# Reading a nanobody interface with a GreA/GreB domain protein

The starting design is a 126-residue nanobody modelled against a mostly helical target, the transcription elongation factor GreA/GreB N-terminal domain-containing protein from Candidatus Amesbacteria. All structures and binding effects described here are computed, not measured.

Target: MKISQLEEKLAELRGQLQRLETEEAEKIRRKRMLADMGDDFRENEGAKMVMEDHNLLHMRIFKLKKEIYEIKKALAAARGYNP

Starting design: QVQLVESGGGLVQPGGSLRLSCAASGSIIDIFDMGWYRQAPGKQRELVAHISDRGTTKYADSVKGRFTISRDNAKNTVYLQMNSLKPEDTAVYYCNEVPFEVIYSGDLPGATPDSWGQGTQVTVSS

Numbering is sequential along each chain, with no antibody scheme. The binder's CDR1 lies against the target's last helix and tail, from Y69 to Y81. CDR2 forms salt bridges with target R14, E21 and K72, while CDR3 follows the helix from target H58 to Y69. Each variant is built on, and compared with, the working design, the best one so far.

## 1. S27K + F100L

Binder S27 makes a backbone hydrogen bond to target R79, and binder F100 packs against target F62, K65, K66 and Y69. The variant is likely a poorer binder than the starting design and is set aside. It has no reliable pose. A lysine near target R79 may be repelled, or leucine may cover less of the helix.

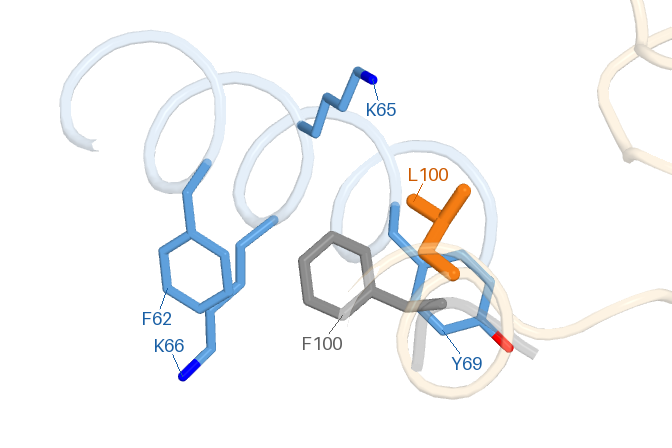
F100L laid onto the earlier pose beside target F62, K65, K66 and Y69, with the old side chain gray, the new one orange and target residues blue. Dashes in these pictures mark polar contacts in a single prediction; a bond that most other predictions lack is treated as absent in the text.

## 2. D33E

Binder D33, in CDR1, only grazes target K72. In this variant, the predicted interaction is strengthened, and it becomes the working design. E33 still only grazes that lysine, although binder S115 now meets target P83. The contacts do not clearly explain the gain.

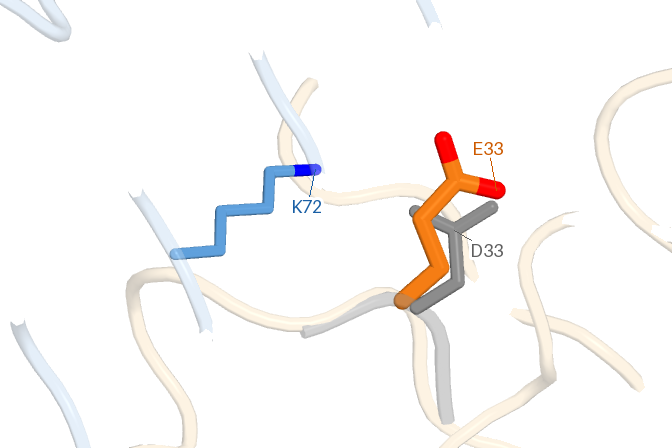
D33E beside target K72.

## 3. I28Y + F100D

Binder I28 rests on target A76 and Y81, and binder F100 lies on the helix between target F62 and Y69. With these replacements, predicted affinity rises sharply, and both are carried forward.

The pose shifts. Y28 touches target A76, while D100 packs against target K65, Y69 and K72 and forms a salt bridge with K72. Binder P99 and E101 gain contacts on this helix, and binder R54 loses its bridge to target E21. A carboxylate plausibly suits the lysine-rich surface, though the credit cannot be divided between the replacements.

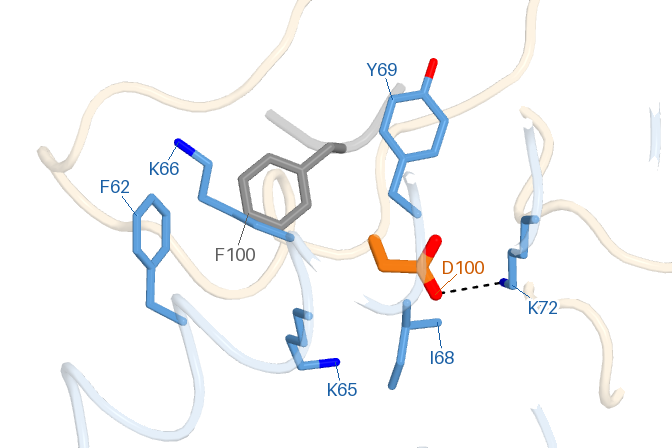
F100D among target F62, K65, K66, I68, Y69 and K72.

## 4. D100F + L108W

Binder D100 pairs with target K72, and binder L108 packs on target M59 and F62. This variant is likely a far poorer binder and is discarded. No dependable pose emerges. Phenylalanine cannot form the salt bridge, and tryptophan may be too bulky for the leucine's site.

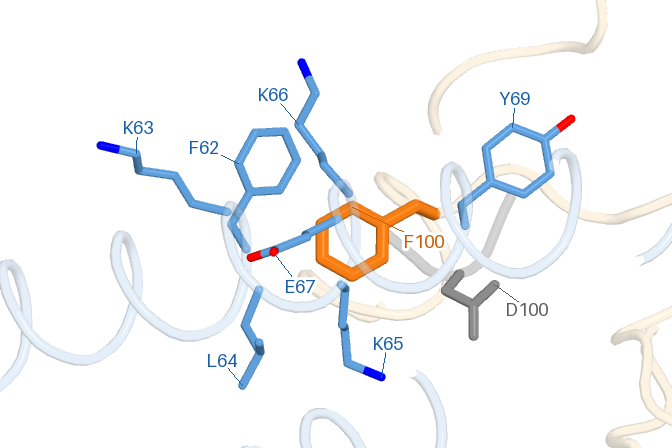
D100F laid onto the earlier pose, with target residues F62 to E67 and Y69.

## 5. Y28D + I31V + E33D

Binder Y28 touches target A76, and E33 grazes target K72. Binder I31 packs on target K72, L75 and A76, its backbone hydrogen bonding to K72. The modelled interaction is greatly weakened, so the working design stands. The pose is uncertain. Less nonpolar surface against the helix could contribute, as could undoing the favorable D33E replacement.

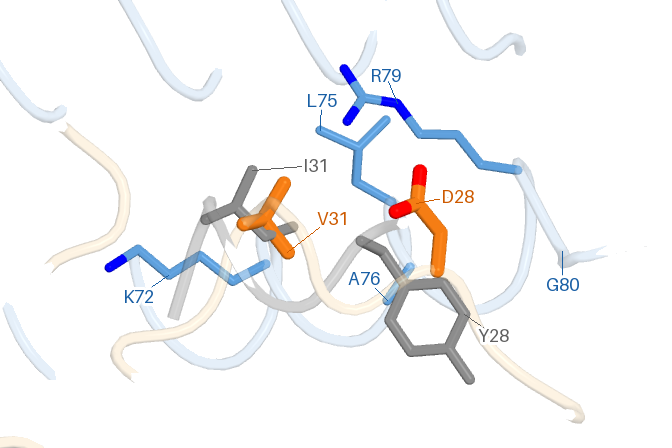
I31V and Y28D near target K72, L75, A76, R79 and G80.

## 6. Y28F + A111P

Binder Y28 contacts target A76, and binder A111 contacts target Y69. Predicted affinity falls steeply, and neither replacement is kept. F28 packs on target Y81 instead, and P111 makes no steady contact. Hydrogen bonds from binder I31 to target K72 and from binder Y104 to target E24 disappear. Proline may distort CDR3, but the missing hydroxyl could also matter.

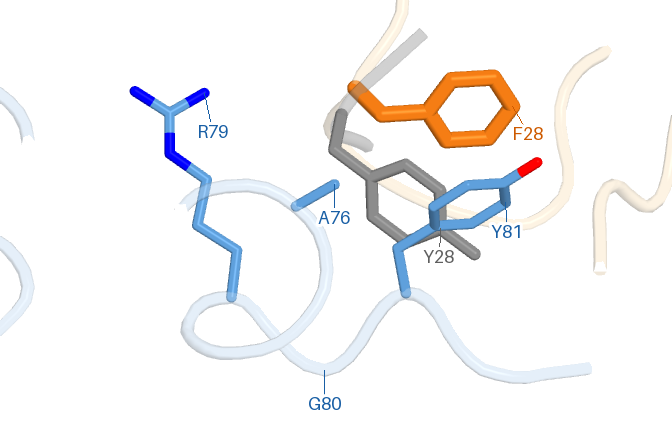
Y28F near target A76, R79, G80 and Y81.

## 7. P99N + D100G + P109I

In the binder's CDR3, P99 packs on target Y69, D100 bridges to target K72, and P109 brushes target F62 and K66. The variant likely binds far less well and is dropped. It has no trustworthy pose. Removing two prolines and adding glycine probably loosens the loop, and the salt bridge is no longer possible.

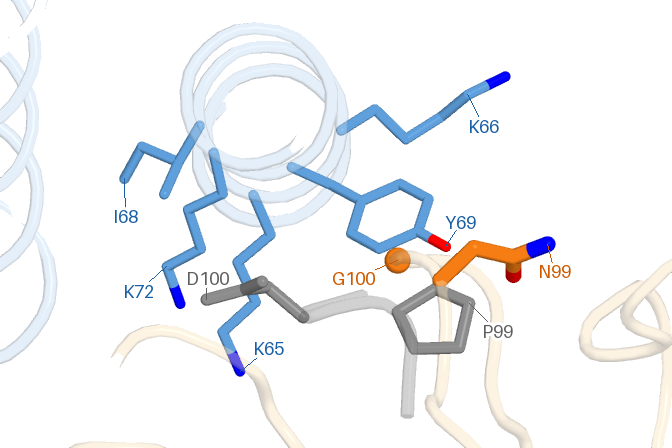
D100G and P99N near target K65, K66, I68, Y69 and K72.

## 8. F32I

Binder F32 sits among target Y69, K72, K73 and A76. The predicted interaction is severely weakened, so F32 stays. The variant cannot be placed with confidence. Because isoleucine is also nonpolar, this single replacement suggests that the site needs the ring's size and flat shape.

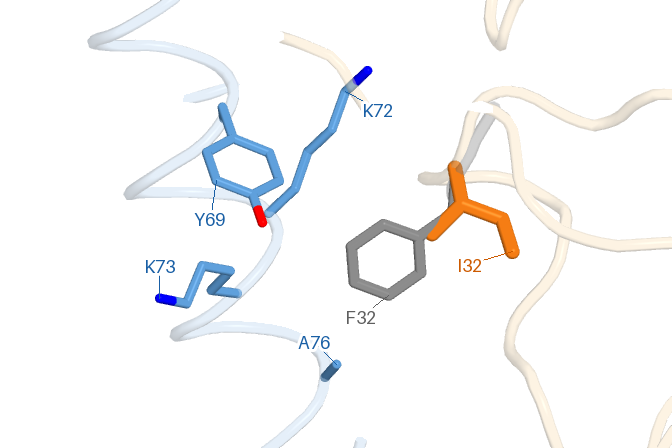
F32I among target Y69, K72, K73 and A76.

## 9. R54F + E97D + G110R

Binder R54 now has no steady target contact, E97 packs on and hydrogen bonds to target Y69, and G110 skims target F62. Expected affinity drops greatly, and the variant is rejected.

D97 keeps both interactions, while F54 and R110 make no steady contact. Binder I31 loses its hydrogen bond to target K72, and binder Y104 its bond to target E24. Arginine in place of a flexible glycine may disturb CDR3, but the cause is not isolated.

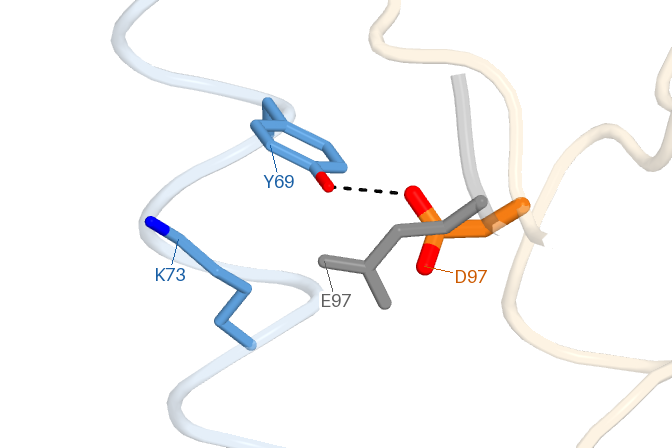
E97D beside target Y69 and K73.

## 10. F32M + L108R

Binder F32 packs between target Y69 and A76, and binder L108 covers target M59 and F62. The result is likely a much poorer binder and is not retained. No convincing pose is found. Methionine lacks the flat ring, and arginine brings charge to a nonpolar patch, so either could be responsible.

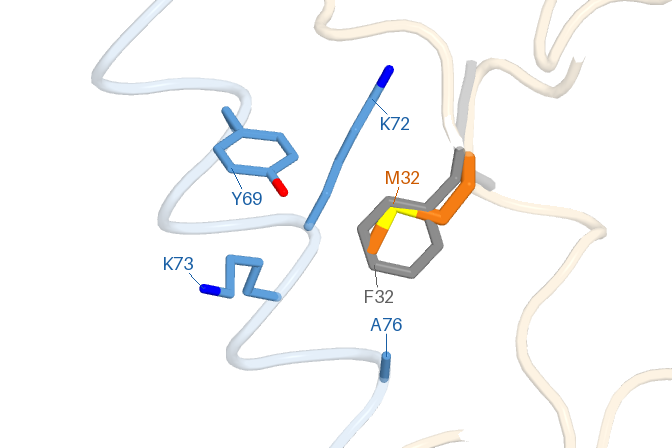
F32M among target Y69, K72, K73 and A76.

## 11. E97M

Binder E97 both packs against target Y69 and hydrogen bonds to it. The predicted interaction is preserved at about the same strength, and the working design keeps E97.

M97 retains only the packing, and the pose shifts. Binder D100 gains a salt bridge to target K65, while bridges from binder D30 to target R79 and binder D53 to target K72 are lost. The hydrogen bond appears dispensable, perhaps because the interface can readjust.

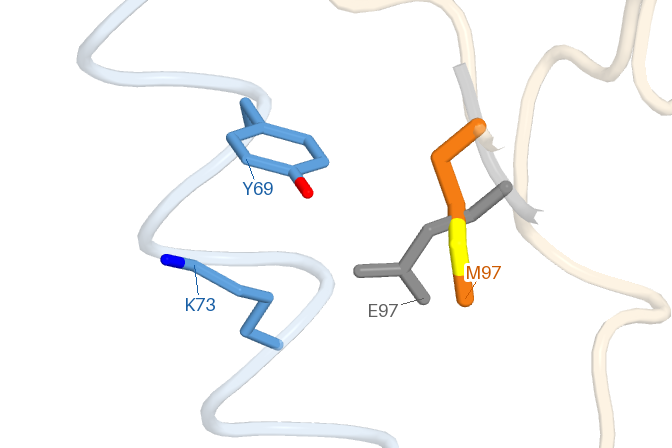
E97M beside target Y69 and K73.

## 12. D30S + I31V + F32R

Binder D30 pairs with target R79, while binder I31 and F32 together cover the helix around target K72 and A76. Predicted affinity falls a long way, and the working design is unchanged. The pose is unreliable. The variant removes an acid, trims nonpolar surface and may bring arginine close to target K72 and K73, any of which could be costly.

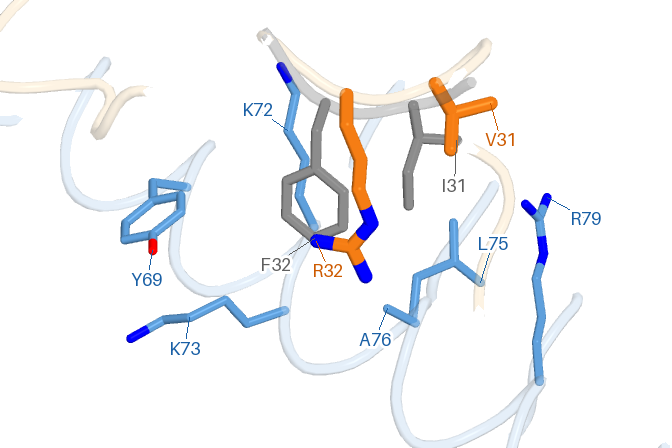
I31V and F32R laid onto the earlier pose near target Y69, K72, K73, L75, A76 and R79.

## 13. P99A + Y104R

Binder P99 rests on target Y69. Binder Y104 hydrogen bonds to target E24 and H58, and packs on them and on target I61, F62 and K65. The variant is likely far weaker as a binder and is set aside. It finds no well-defined pose. Arginine probably cannot reproduce the tyrosine's fit, and alanine may relax the loop.

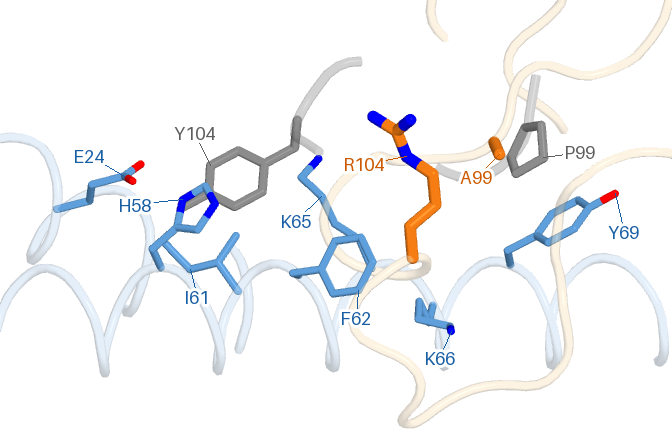
Y104R and P99A laid onto the earlier pose near target E24, H58, I61, F62, K65, K66 and Y69.

## 14. G26N + S27M + K58N

Binder G26 and K58 make no steady target contact, and S27 now only brushes target R79. The modelled interaction is strengthened, and this variant becomes the working design.

M27 packs on target A76, N26 grazes target Y81, and N58 remains out of steady contact. Binder S25 gains packing on target Y81, and binder Y28 hydrogen bonds to the backbone of target N82. A closer fit to the tail may outweigh the lost salt bridges from binder D30 to target R79 and binder D53 to target K72, although no replacement is tested alone.

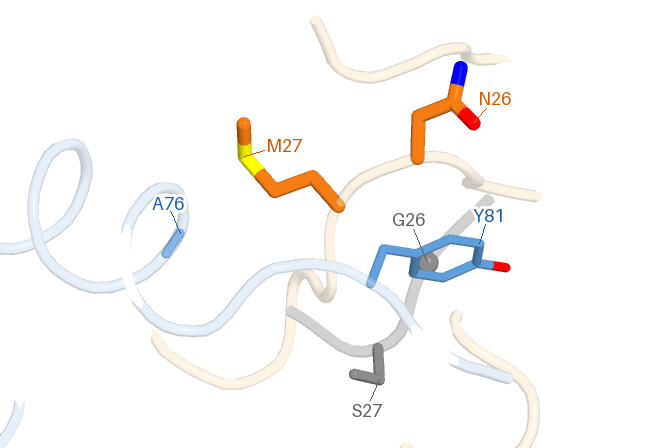
S27M and G26N near target A76 and Y81, with the old binder laid onto the new pose.

## 15. F32R + D53Y + A111V

Binder F32 packs between target Y69 and A76, D53 pairs with target R14, and A111 touches target Y69. Predicted affinity falls markedly, and nothing is carried forward. No reliable pose results. Losing the ring fits the F32I outcome, but removing the acid or crowding position 111 may also contribute.

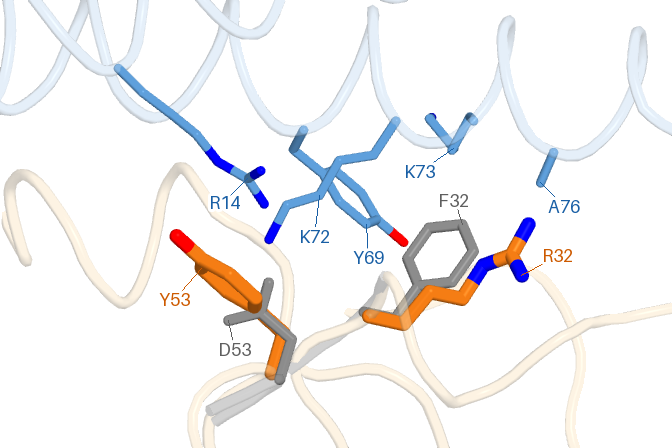
F32R and D53Y laid onto the earlier pose near target R14, Y69, K72, K73 and A76.

## 16. Y28I + E101D + Y104H

Binder Y28 engages target Y81 and N82, E101 lies on target F62, K65 and K66, and Y104 occupies the site around target E24 and H58. This is likely a far poorer binder, so it is discarded. Its pose is uncertain. Each replacement shortens a contacting side chain, which may leave it unable to reach its partners.

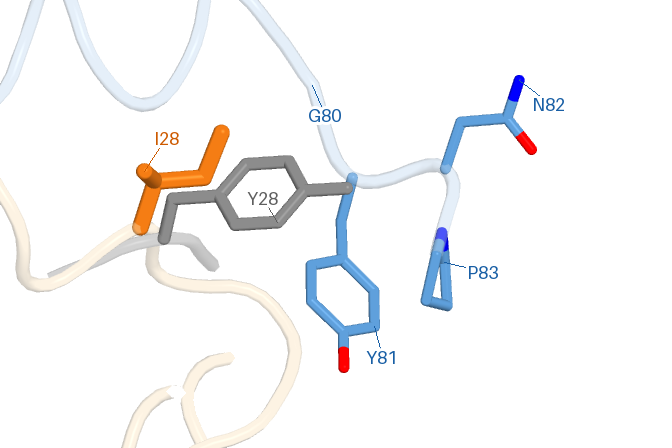
Y28I near target G80, Y81, N82 and P83.

## What the predictions favor

The best design overall is variant 14, carrying G26N, S27M, I28Y, D33E, K58N and F100D. It has a confidently modelled interface and is predicted to bind far better than the starting design.

Final design: QVQLVESGGGLVQPGGSLRLSCAASNMYIDIFEMGWYRQAPGKQRELVAHISDRGTTNYADSVKGRFTISRDNAKNTVYLQMNSLKPEDTAVYYCNEVPDEVIYSGDLPGATPDSWGQGTQVTVSS

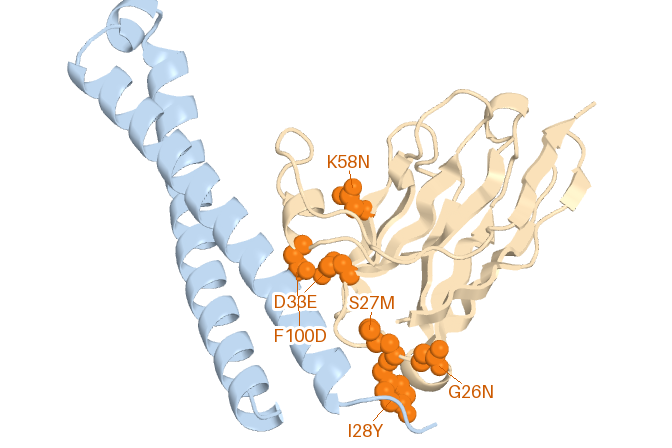
The final complex, with the target pale blue, the binder pale orange and side chains that differ from the start as orange spheres.

The predictions favor nonpolar packing along the target's last helix, with acids near its basic residues. The clearest preference is for phenylalanine at binder position 32, among target Y69, K72, K73 and A76. Glutamate is preferred to aspartate at 33, for unclear reasons, while 97 accepts glutamate or methionine against target Y69.

Other preferences rest on grouped replacements. In CDR1, the predictions favor methionine at 27 on target A76, tyrosine at 28 against the target's tail, and isoleucine at 31 on target K72 and L75. They favor aspartates at 53 and 100 for target R14 and K72, and glutamate at 101 along target K65 and K66. Farther along CDR3, they favor tyrosine at 104 for target E24 and H58, and leucine at 108 on target M59 and F62.

They argue against removing the ring at 32 and, less directly, against shortening these contacting side chains, adding positive charge at the interface, or replacing the prolines and small residues that probably shape CDR3.